Scientist: The target is a bacterial winged helix-turn-helix transcriptional regulator: MALRVVFPTKSSGAADRCAREILETVPLVMRVVRAEMRRQGALVVSVPQFRALAFVERHPGVSLAGVAEHLGVTAPTASTIVDRLVRRGLVGRVPDPEERRRVVLSLTPAGGRLFARLRARARRQVATRLEGASAADLRKVTAALAVLDRLFREEARVIG

The starting design is a 63-residue minibinder: MSEWERELRRILRRMAEVQAEAEEVFDKIDERPSPELVRRAIELEDEFDDLDVEFWRHIAHEP

Here is the predicted structure of the unmutated complex.
Amino acid sequence: MALRVVFPTKSSGAADRCAREILETVPLVMRVVRAEMRRQGALVVSVPQFRALAFVERHPGVSLAGVAEHLGVTAPTASTIVDRLVRRGLVGRVPDPEERRRVVLSLTPAGGRLFARLRARARRQVATRLEGASAADLRKVTAALAVLDRLFREEARVIG
Amino acid sequence: MSEWERELRRILRRMAEVQAEAEEVFDKIDERPSPELVRRAIELEDEFDDLDVEFWRHIAHEP
Repeated sequence: MALRVVFPTKSSGAADRCAREILETVPLVMRVVRAEMRRQGALVVSVPQFRALAFVERHPGVSLAGVAEHLGVTAPTASTIVDRLVRRGLVGRVPDPEERRRVVLSLTPAGGRLFARLRARARRQVATRLEGASAADLRKVTAALAVLDRLFREEARVIG
Repeated sequence: MSEWERELRRILRRMAEVQAEAEEVFDKIDERPSPELVRRAIELEDEFDDLDVEFWRHIAHEP
């Protein structure tokens, strides 16, 4: 039985209260984003399909394994999701120029145009909800989001 | 099992049911889209979003 080092918890009060606010508030913001995506109507995709599309848009040339890791699913499941996007003409498969036996993913021109329109409309809807806020409040939100970005971005997850 | 845990399991069960039906509807849309299937997919995803808000609110108030 290996000994474990146990560290006392120091974050119970303020961090816990802040975490509760995040957990209650962030889903409300994401509900607005997802509702706008549905209102665009012309493309109805499942949540995993949309997440894959968004990830490939940000990482052109990503492998299927990279998509699987991002989505938190098995490689066969990621393959099924990607196959559906390819059949819909939104994602293309191309050989990896550096590892010829590998296939990498990118958005098709149609996939890129659709995703750009959806993202722009979603951003506009969020901005509309923010129109009622003062400039000072918007600066506070932006500063808070910068803190969250620093704390939750996985910079320390550098793959060795 | 606490009342909090029992309610959490209810929320998760309903989310899984909605998600499973939505995937069936998306499969049908992939084969042959129709206005009725698209409307049903939107209804299911709307219900899922409501459950997601409820889920995170419930998690935030864990005793």

How does it sit?

Colleague: Every structure and binding effect here is computed rather than measured. The binder's second helix lays Val53, Trp56 and Ala60 along the target helix bearing Leu23, Pro27 and Leu28, while its aspartates pair with target Arg31, Arg34 and Arg38. On its first helix, Phe26 rests against target Val44, Val45 and Ser46, and Asp27 and Asp30 pair with target Arg84 and Arg88.

Scientist: Binder Trp56 covers target Leu23 and Pro27. Could p.Trp56Val boost binding?

Colleague: No, it is predicted to reduce binding. The mutant finds no reliable placement, perhaps because valine is too small to cover that hydrophobic patch.

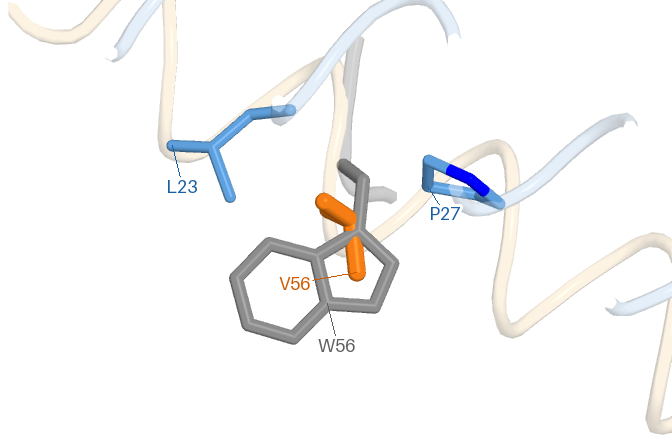
The p.Trp56Val site by target Leu23 and Pro27, with the old side chain gray, the new one orange and target residues blue. Here and below, any dashes link polar atoms that lie close in one sampled model; only those that persist from model to model count as bonds in the text.

Scientist: Binder Phe26 lies on target Val44 through Ser46, and Asp50 pairs with target Arg31. How would binding shift with p.Phe26Ile + p.Asp50Glu?

Colleague: It is not expected to shift. Ile26 retains only target Val44, and Glu50 keeps the salt bridge, suggesting that the ring adds little in this pose.

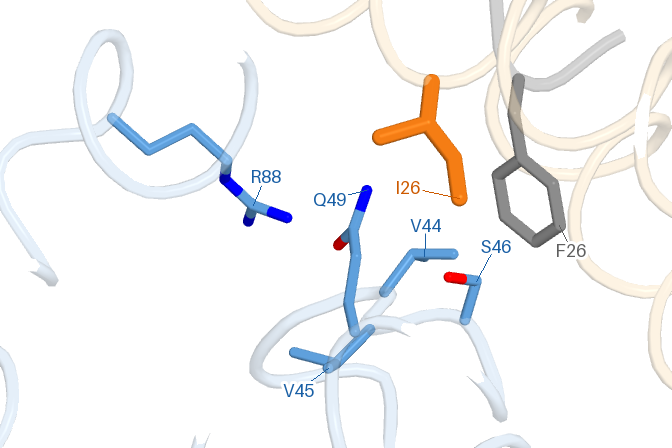
The p.Phe26Ile site with target Val44, Val45, Ser46, Gln49 and Arg88.

Scientist: Binder Arg57 grazes target Glu24, and Ala60 sits against target Arg20 and Leu23. Does p.Arg57Asp + p.Ala60Leu impair binding?

Colleague: Yes, predicted binding is impaired, and the pose is uncertain. Aspartate may repel target Glu24, or leucine may crowd its neighbours.

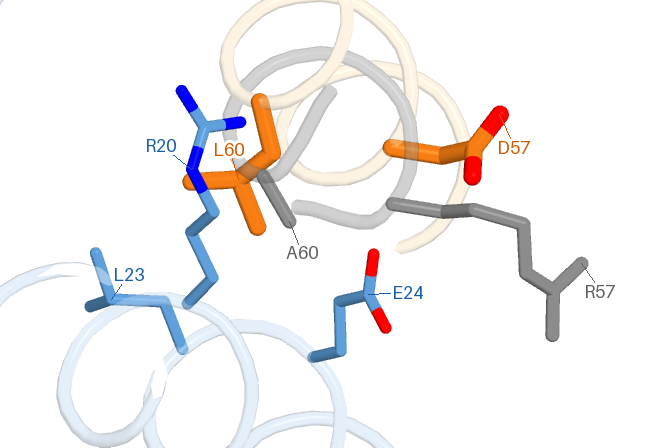
The p.Arg57Asp + p.Ala60Leu sites with target Arg20, Leu23 and Glu24.

Scientist: Binder Glu23 has no lasting contact with the target. In which direction does p.Glu23Ala push binding?

Colleague: Sharply upward in the predictions, making this mutant the incumbent, the best so far and the base for further mutations. Ala23 only brushes target Gly72 and Val73, but the pose shifts. Binder Phe26 moves onto target Pro48 and Arg51, Ile29 meets Pro48, and the salt bridges to target Arg84 and Arg88 disappear. A small, uncharged side chain may let the first helix settle differently.

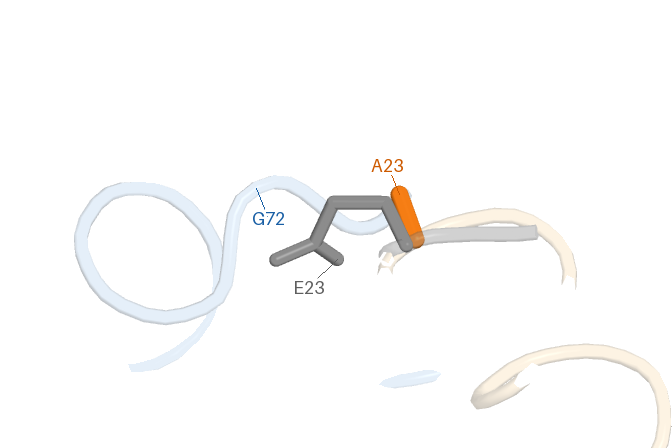
The p.Glu23Ala site by target Gly72, with the old binder laid onto the new pose.

Scientist: Binder Asp30 now touches target Thr80 and Arg84, Asp46 pairs with target Arg38 and Arg39, and Asp52 with target Arg34. Could p.Asp30Glu + p.Asp46Asn + p.Asp52His boost binding?

Colleague: No, it is expected to reduce binding greatly, leaving no dependable pose. Removing acids that face arginines is a plausible cause, though no single mutation is isolated.

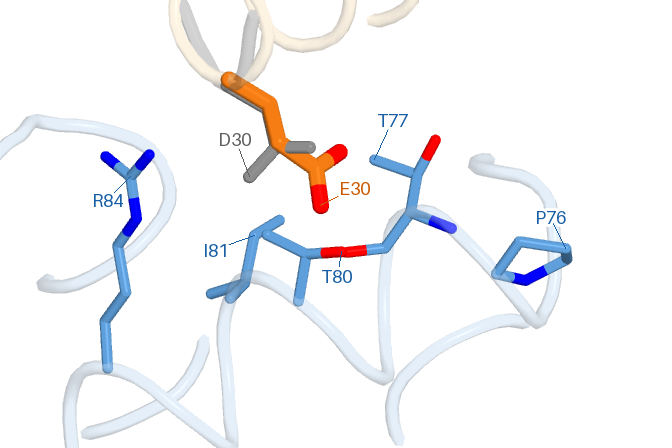
The p.Asp30Glu site, laid onto the earlier pose, with target Pro76, Thr77, Thr80, Ile81 and Arg84.

Scientist: Binder Asp50 pairs with target Arg31, while Glu54 has no regular partner. How would binding shift with p.Asp50Asn + p.Glu54Ala?

Colleague: It is predicted to weaken. Asn50 hydrogen-bonds to Arg31, Ala54 stays clear, and binder Asp30 loses a backbone hydrogen bond to target Arg84. A neutral amide probably holds arginine less well than a carboxylate does.

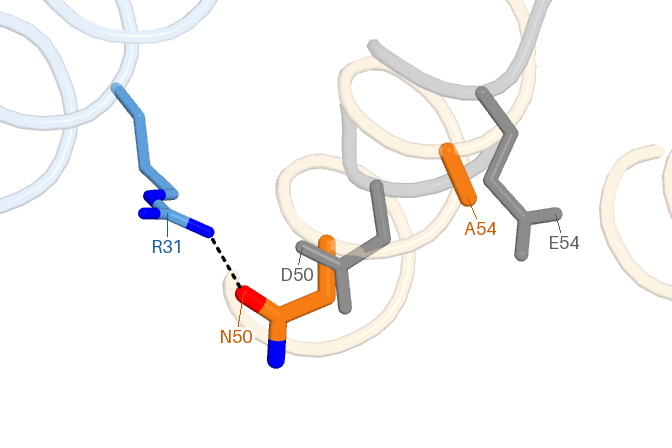
The p.Asp50Asn + p.Glu54Ala sites with target Arg31.

Scientist: Binder Phe26 rests on target Pro48 and Arg51, Asp27 hydrogen-bonds to target Thr77, and Asp30 touches target Thr80 and Arg84. Does p.Phe26Tyr + p.Asp27Glu + p.Asp30Ala impair binding?

Colleague: No, it improves predicted binding, and this becomes the incumbent. Tyr26 adds contact with target Leu71 and Val73 and hydrogen-bonds to Arg51. Glu27 keeps Thr77 and reaches target Val73 and the Thr74 backbone, while Ala30 meets target Ile81. The added hydroxyl and longer acid may both help, but the credit belongs to the set.

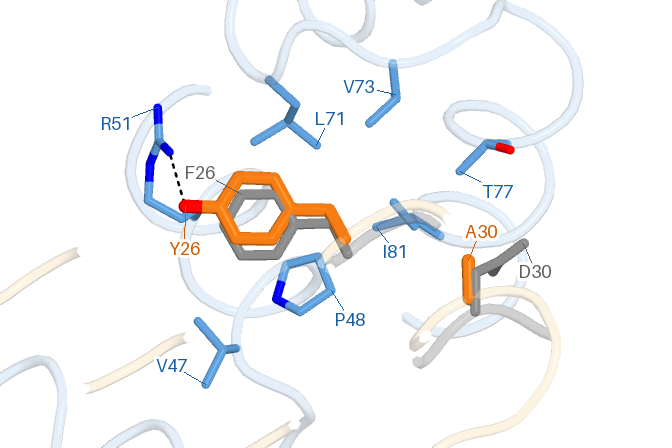
The p.Phe26Tyr + p.Asp30Ala sites with target Val47, Pro48, Arg51, Leu71, Val73, Thr77 and Ile81.

Scientist: Binder Ala41 touches target Val47, Glu45 lies against target Arg38 and pairs with Arg51, and Arg57 pairs with target Glu24. In which direction does p.Ala41Arg + p.Glu45Gln + p.Arg57Ser push binding?

Colleague: Steeply downward, as modelled, with no trustworthy placement. The mutations remove charge pairing and put a bulky cation near target arginines, either of which could hurt.

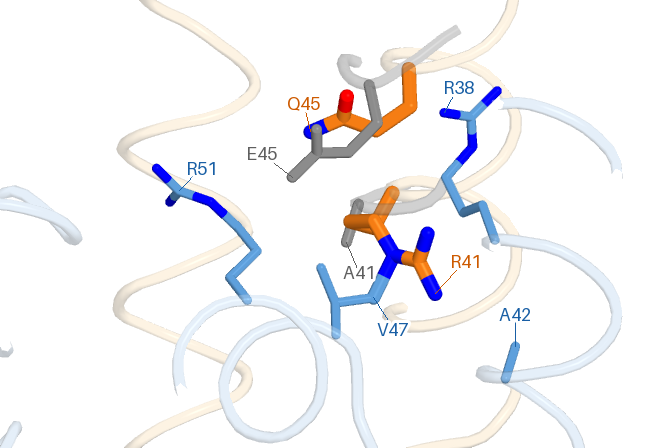
The p.Ala41Arg + p.Glu45Gln sites with target Arg38, Ala42, Val47 and Arg51.

Scientist: Binder Tyr26 nestles among target Pro48, Arg51, Leu71 and Val73, Ala41 touches target Val47, and Asp49 pairs with target Arg34 and Arg38. Could p.Tyr26Asp + p.Ala41Tyr + p.Asp49Asn boost binding?

Colleague: No, computed binding falls a long way, and the pose is unresolved. Charge in a largely hydrophobic site, crowding at 41 and lost salt bridges are all candidates.

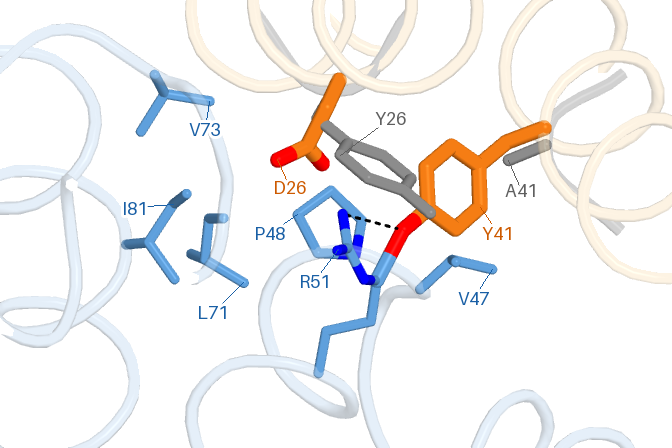
The p.Tyr26Asp + p.Ala41Tyr sites with target Val47, Pro48, Arg51, Leu71, Val73 and Ile81.

Scientist: Binder Asp46 forms a salt bridge with target Arg38. How would binding shift with p.Asp46Glu?

Colleague: It is expected to stay level, so the incumbent stands. Glu46 only skims Arg38; retaining the charge may matter more than the exact pairing.

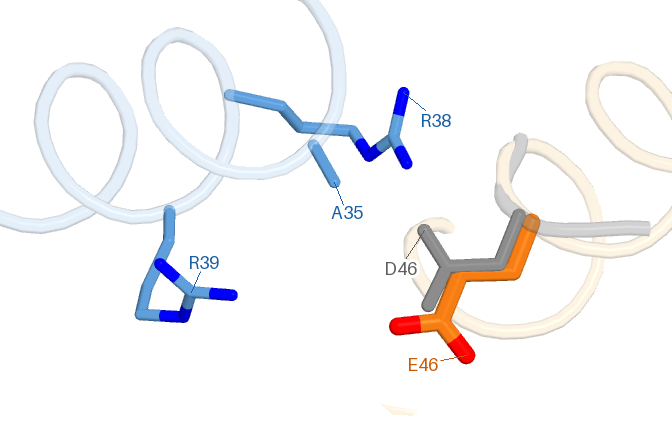
The p.Asp46Glu site with target Ala35, Arg38 and Arg39.

Scientist: Binder Val38 grazes target Val47, Asp46 pairs with target Arg38, and Ala60 contacts target Arg20. Does p.Val38Pro + p.Asp46Asn + p.Ala60Ile impair binding?

Colleague: Yes, heavily, by prediction. Pro38 still grazes Val47, Asn46 hydrogen-bonds to Arg38, and Ile60 adds target Leu23 and Glu24. However, binder Tyr26, Ala30 and His61 lose contacts. Proline may strain the helix, and the lost charge or added bulk may contribute.

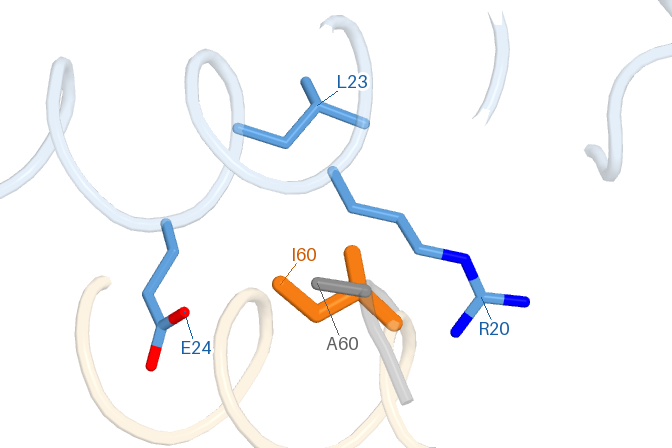
The p.Ala60Ile site with target Arg20, Leu23 and Glu24.

Scientist: Binder Glu45 sits between target Arg38 and Arg51, and Ile59 brushes target Leu23. In which direction does p.Glu45Arg + p.Ile59Gly push binding?

Colleague: Far downward in the predictions, without a credible pose. The reversed charge probably repels those arginines, and glycine may loosen the helix.

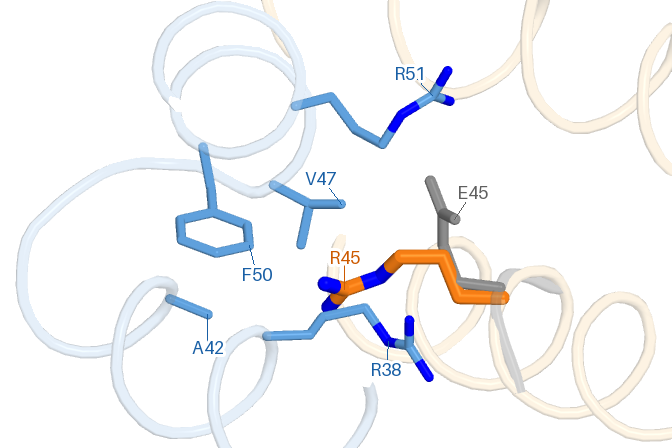
The p.Glu45Arg site, laid onto the earlier pose, with target Arg38, Ala42, Val47, Phe50 and Arg51.

Scientist: Binder Asp49 lies against target Arg31 and pairs with Arg34 and Arg38. Could p.Asp49Arg boost binding?

Colleague: No, it is predicted to reduce binding severely. No convincing complex forms, presumably because a positive charge now faces an arginine cluster.

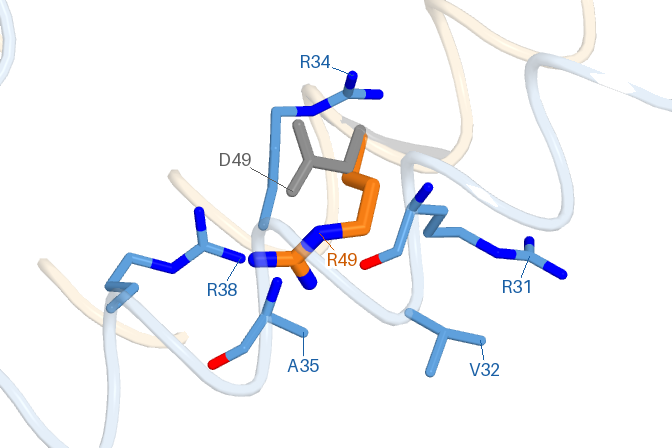
The p.Asp49Arg site, laid onto the earlier pose, with target Arg31, Val32, Arg34, Ala35 and Arg38.

Scientist: At that same aspartate, how would binding shift with p.Asp49Glu?

Colleague: It would weaken, as modelled. Glu49 keeps the same partners, so its contacts don't explain the drop. Binder Tyr26 loses target Leu71, hinting that the extra length nudges the pose.

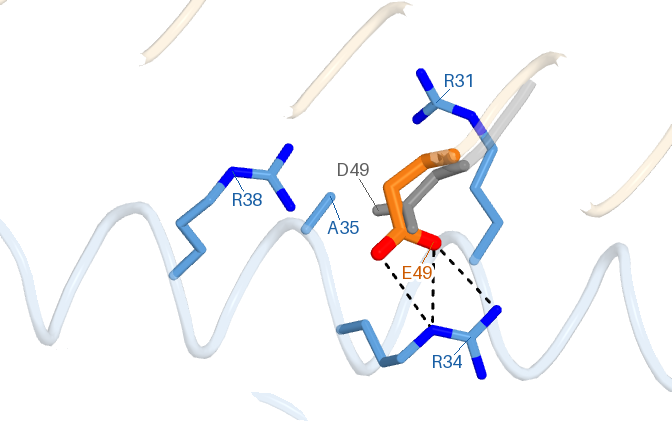
The p.Asp49Glu site with target Arg31, Arg34, Ala35 and Arg38.

Scientist: Binder Pro33, in the loop, has no stable contact, and Val38 grazes target Val47. Does p.Pro33Asp + p.Val38Glu impair binding?

Colleague: No, it is predicted to improve binding, giving a new incumbent. Asp33 brushes target Ser46, while Glu38 rests against Ser46 and hydrogen-bonds to the Val47 backbone, though binder Tyr26 loses target Leu71. That hydrogen bond may help, as may more negative charge facing a basic surface.

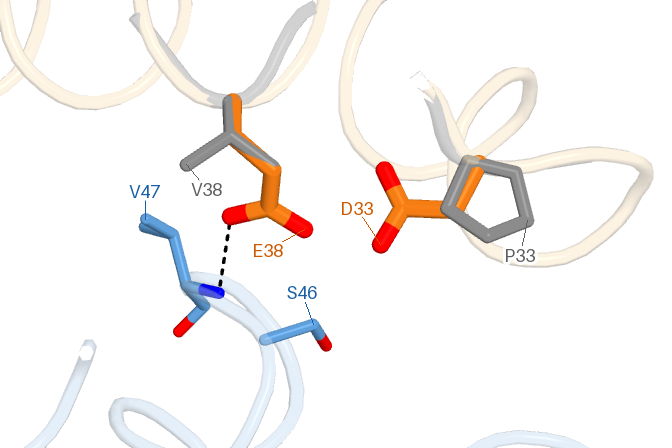
The p.Pro33Asp + p.Val38Glu sites with target Ser46 and Val47.

Scientist: In this incumbent, binder Asp46 still pairs with target Arg38. In which direction does p.Asp46Glu push binding now?

Colleague: Nowhere; predicted binding stays put, and Asp46 remains. Glu46 again makes only glancing contact, so either acid seems adequate.

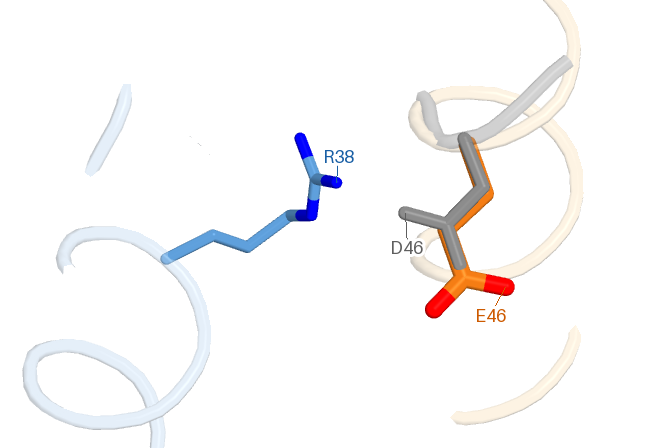
The p.Asp46Glu site with target Arg38.

Scientist: Binder Tyr26 contacts target Pro48, Val73 and Arg51, Glu27 hydrogen-bonds to target Thr74 and Thr77, and Asp50 pairs with target Arg31. Could p.Tyr26Leu + p.Glu27Gln + p.Asp50Val boost binding?

Colleague: No, it is expected to reduce binding. Leu26 touches target Val47, Pro48, Arg51 and Leu71 but cannot hydrogen-bond to Arg51. Gln27 loses the bond to Thr74's side chain, and Val50 hardly reaches Arg31. Packing apparently fails to replace these polar interactions.

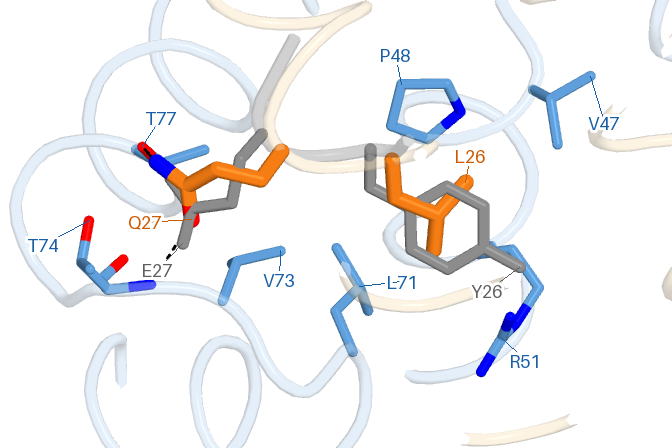
The p.Tyr26Leu + p.Glu27Gln sites with target Val47, Pro48, Arg51, Leu71, Val73, Thr74 and Thr77.

Scientist: Binder Tyr26 hydrogen-bonds to target Arg51, Ala30 skims target Thr77, Thr80, Ile81 and Arg84, and Ala41 touches target Val47. How would binding shift with p.Tyr26Phe + p.Ala30Ser + p.Ala41Asn?

Colleague: It is predicted to weaken. Phe26 packs broadly, Ser30 meets target Pro48, and Asn41 keeps Val47. But the Arg51 hydrogen bond goes, and binder Ala23 and Glu27 lose contacts with the target loop from Gly72 to Thr74. The tyrosine's hydroxyl may help position this helix, though it isn't tested alone.

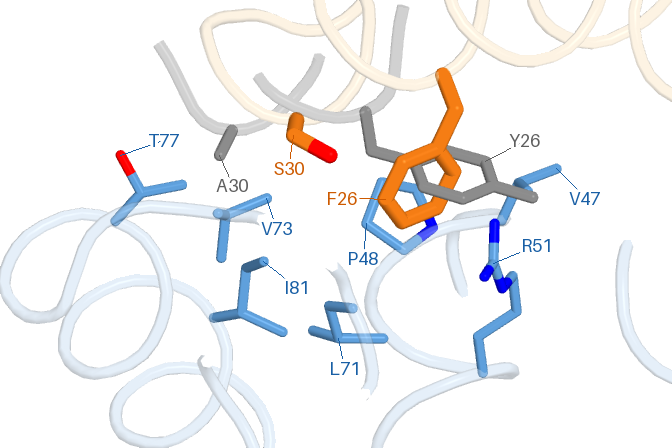
The p.Tyr26Phe + p.Ala30Ser sites with target Val47, Pro48, Arg51, Leu71, Val73, Thr77 and Ile81.

Scientist: Binder Ala23 touches target Gly72, Tyr26 holds target Pro48, Val73 and Arg51, and Asp49 pairs with target Arg34 and Arg38. Does p.Ala23Glu + p.Tyr26Val + p.Asp49Ser impair binding?

Colleague: Yes, predicted binding is badly impaired. Glu23 still touches Gly72, Val26 keeps Pro48 and Val73, and Ser49 touches only target Arg31. The lost bonds to arginines probably matter, as might undoing the earlier mutation at 23.

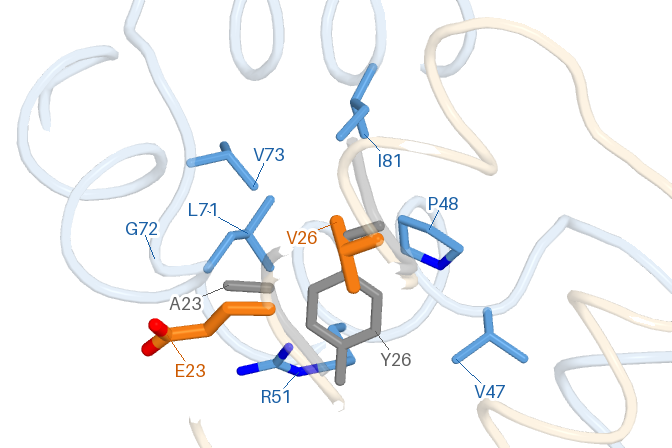
The p.Ala23Glu + p.Tyr26Val sites with target Val47, Pro48, Arg51, Leu71, Gly72, Val73 and Ile81.

Scientist: Which design is best overall?

Colleague: The incumbent, carrying p.Glu23Ala + p.Phe26Tyr + p.Asp27Glu + p.Asp30Ala + p.Pro33Asp + p.Val38Glu. It is predicted to bind far better than the start, with a confidently modelled interface. Its sequence is: MSEWERELRRILRRMAEVQAEAAEVYEKIAERDSPELERRAIELEDEFDDLDVEFWRHIAHEP

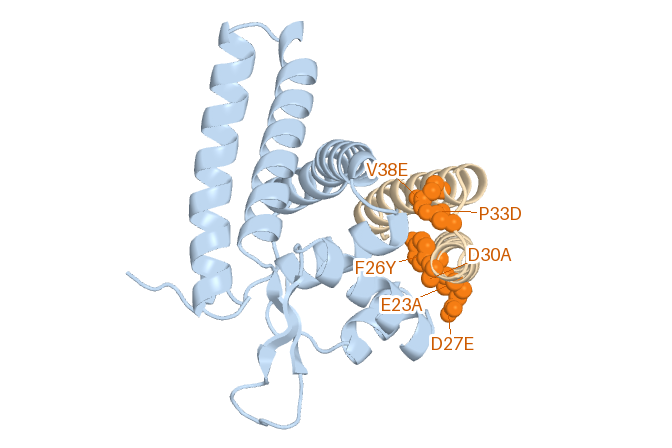
The final complex, with the target pale blue, the binder pale orange and side chains differing from the start as orange spheres.

Scientist: What does this target want from a binder?

Colleague: The predictions favor acids at binder positions 45, 46, 49, 50 and 52, facing target Arg31, Arg34, Arg38 and Arg51. Position 49 prefers aspartate, while 46 accepts either acid. They also favor the large Trp56 over target Leu23 and Pro27, with Val53 alongside and Arg57 and His61 by target Glu24.

On the first helix, they favor alanine at 23 near target Gly72. Tyr26 by target Pro48 and Arg51, Glu27 by target Thr74 and Thr77, and Ala30 are supported as a group, as are Asp33 and Glu38 near target Ser46 and Val47.

They argue against neutralizing or reversing the acids facing arginines, or shrinking Trp56. Bulk at binder positions 41 and 60, and proline or glycine within the second helix, also look worth avoiding, though that evidence comes only from combined mutations.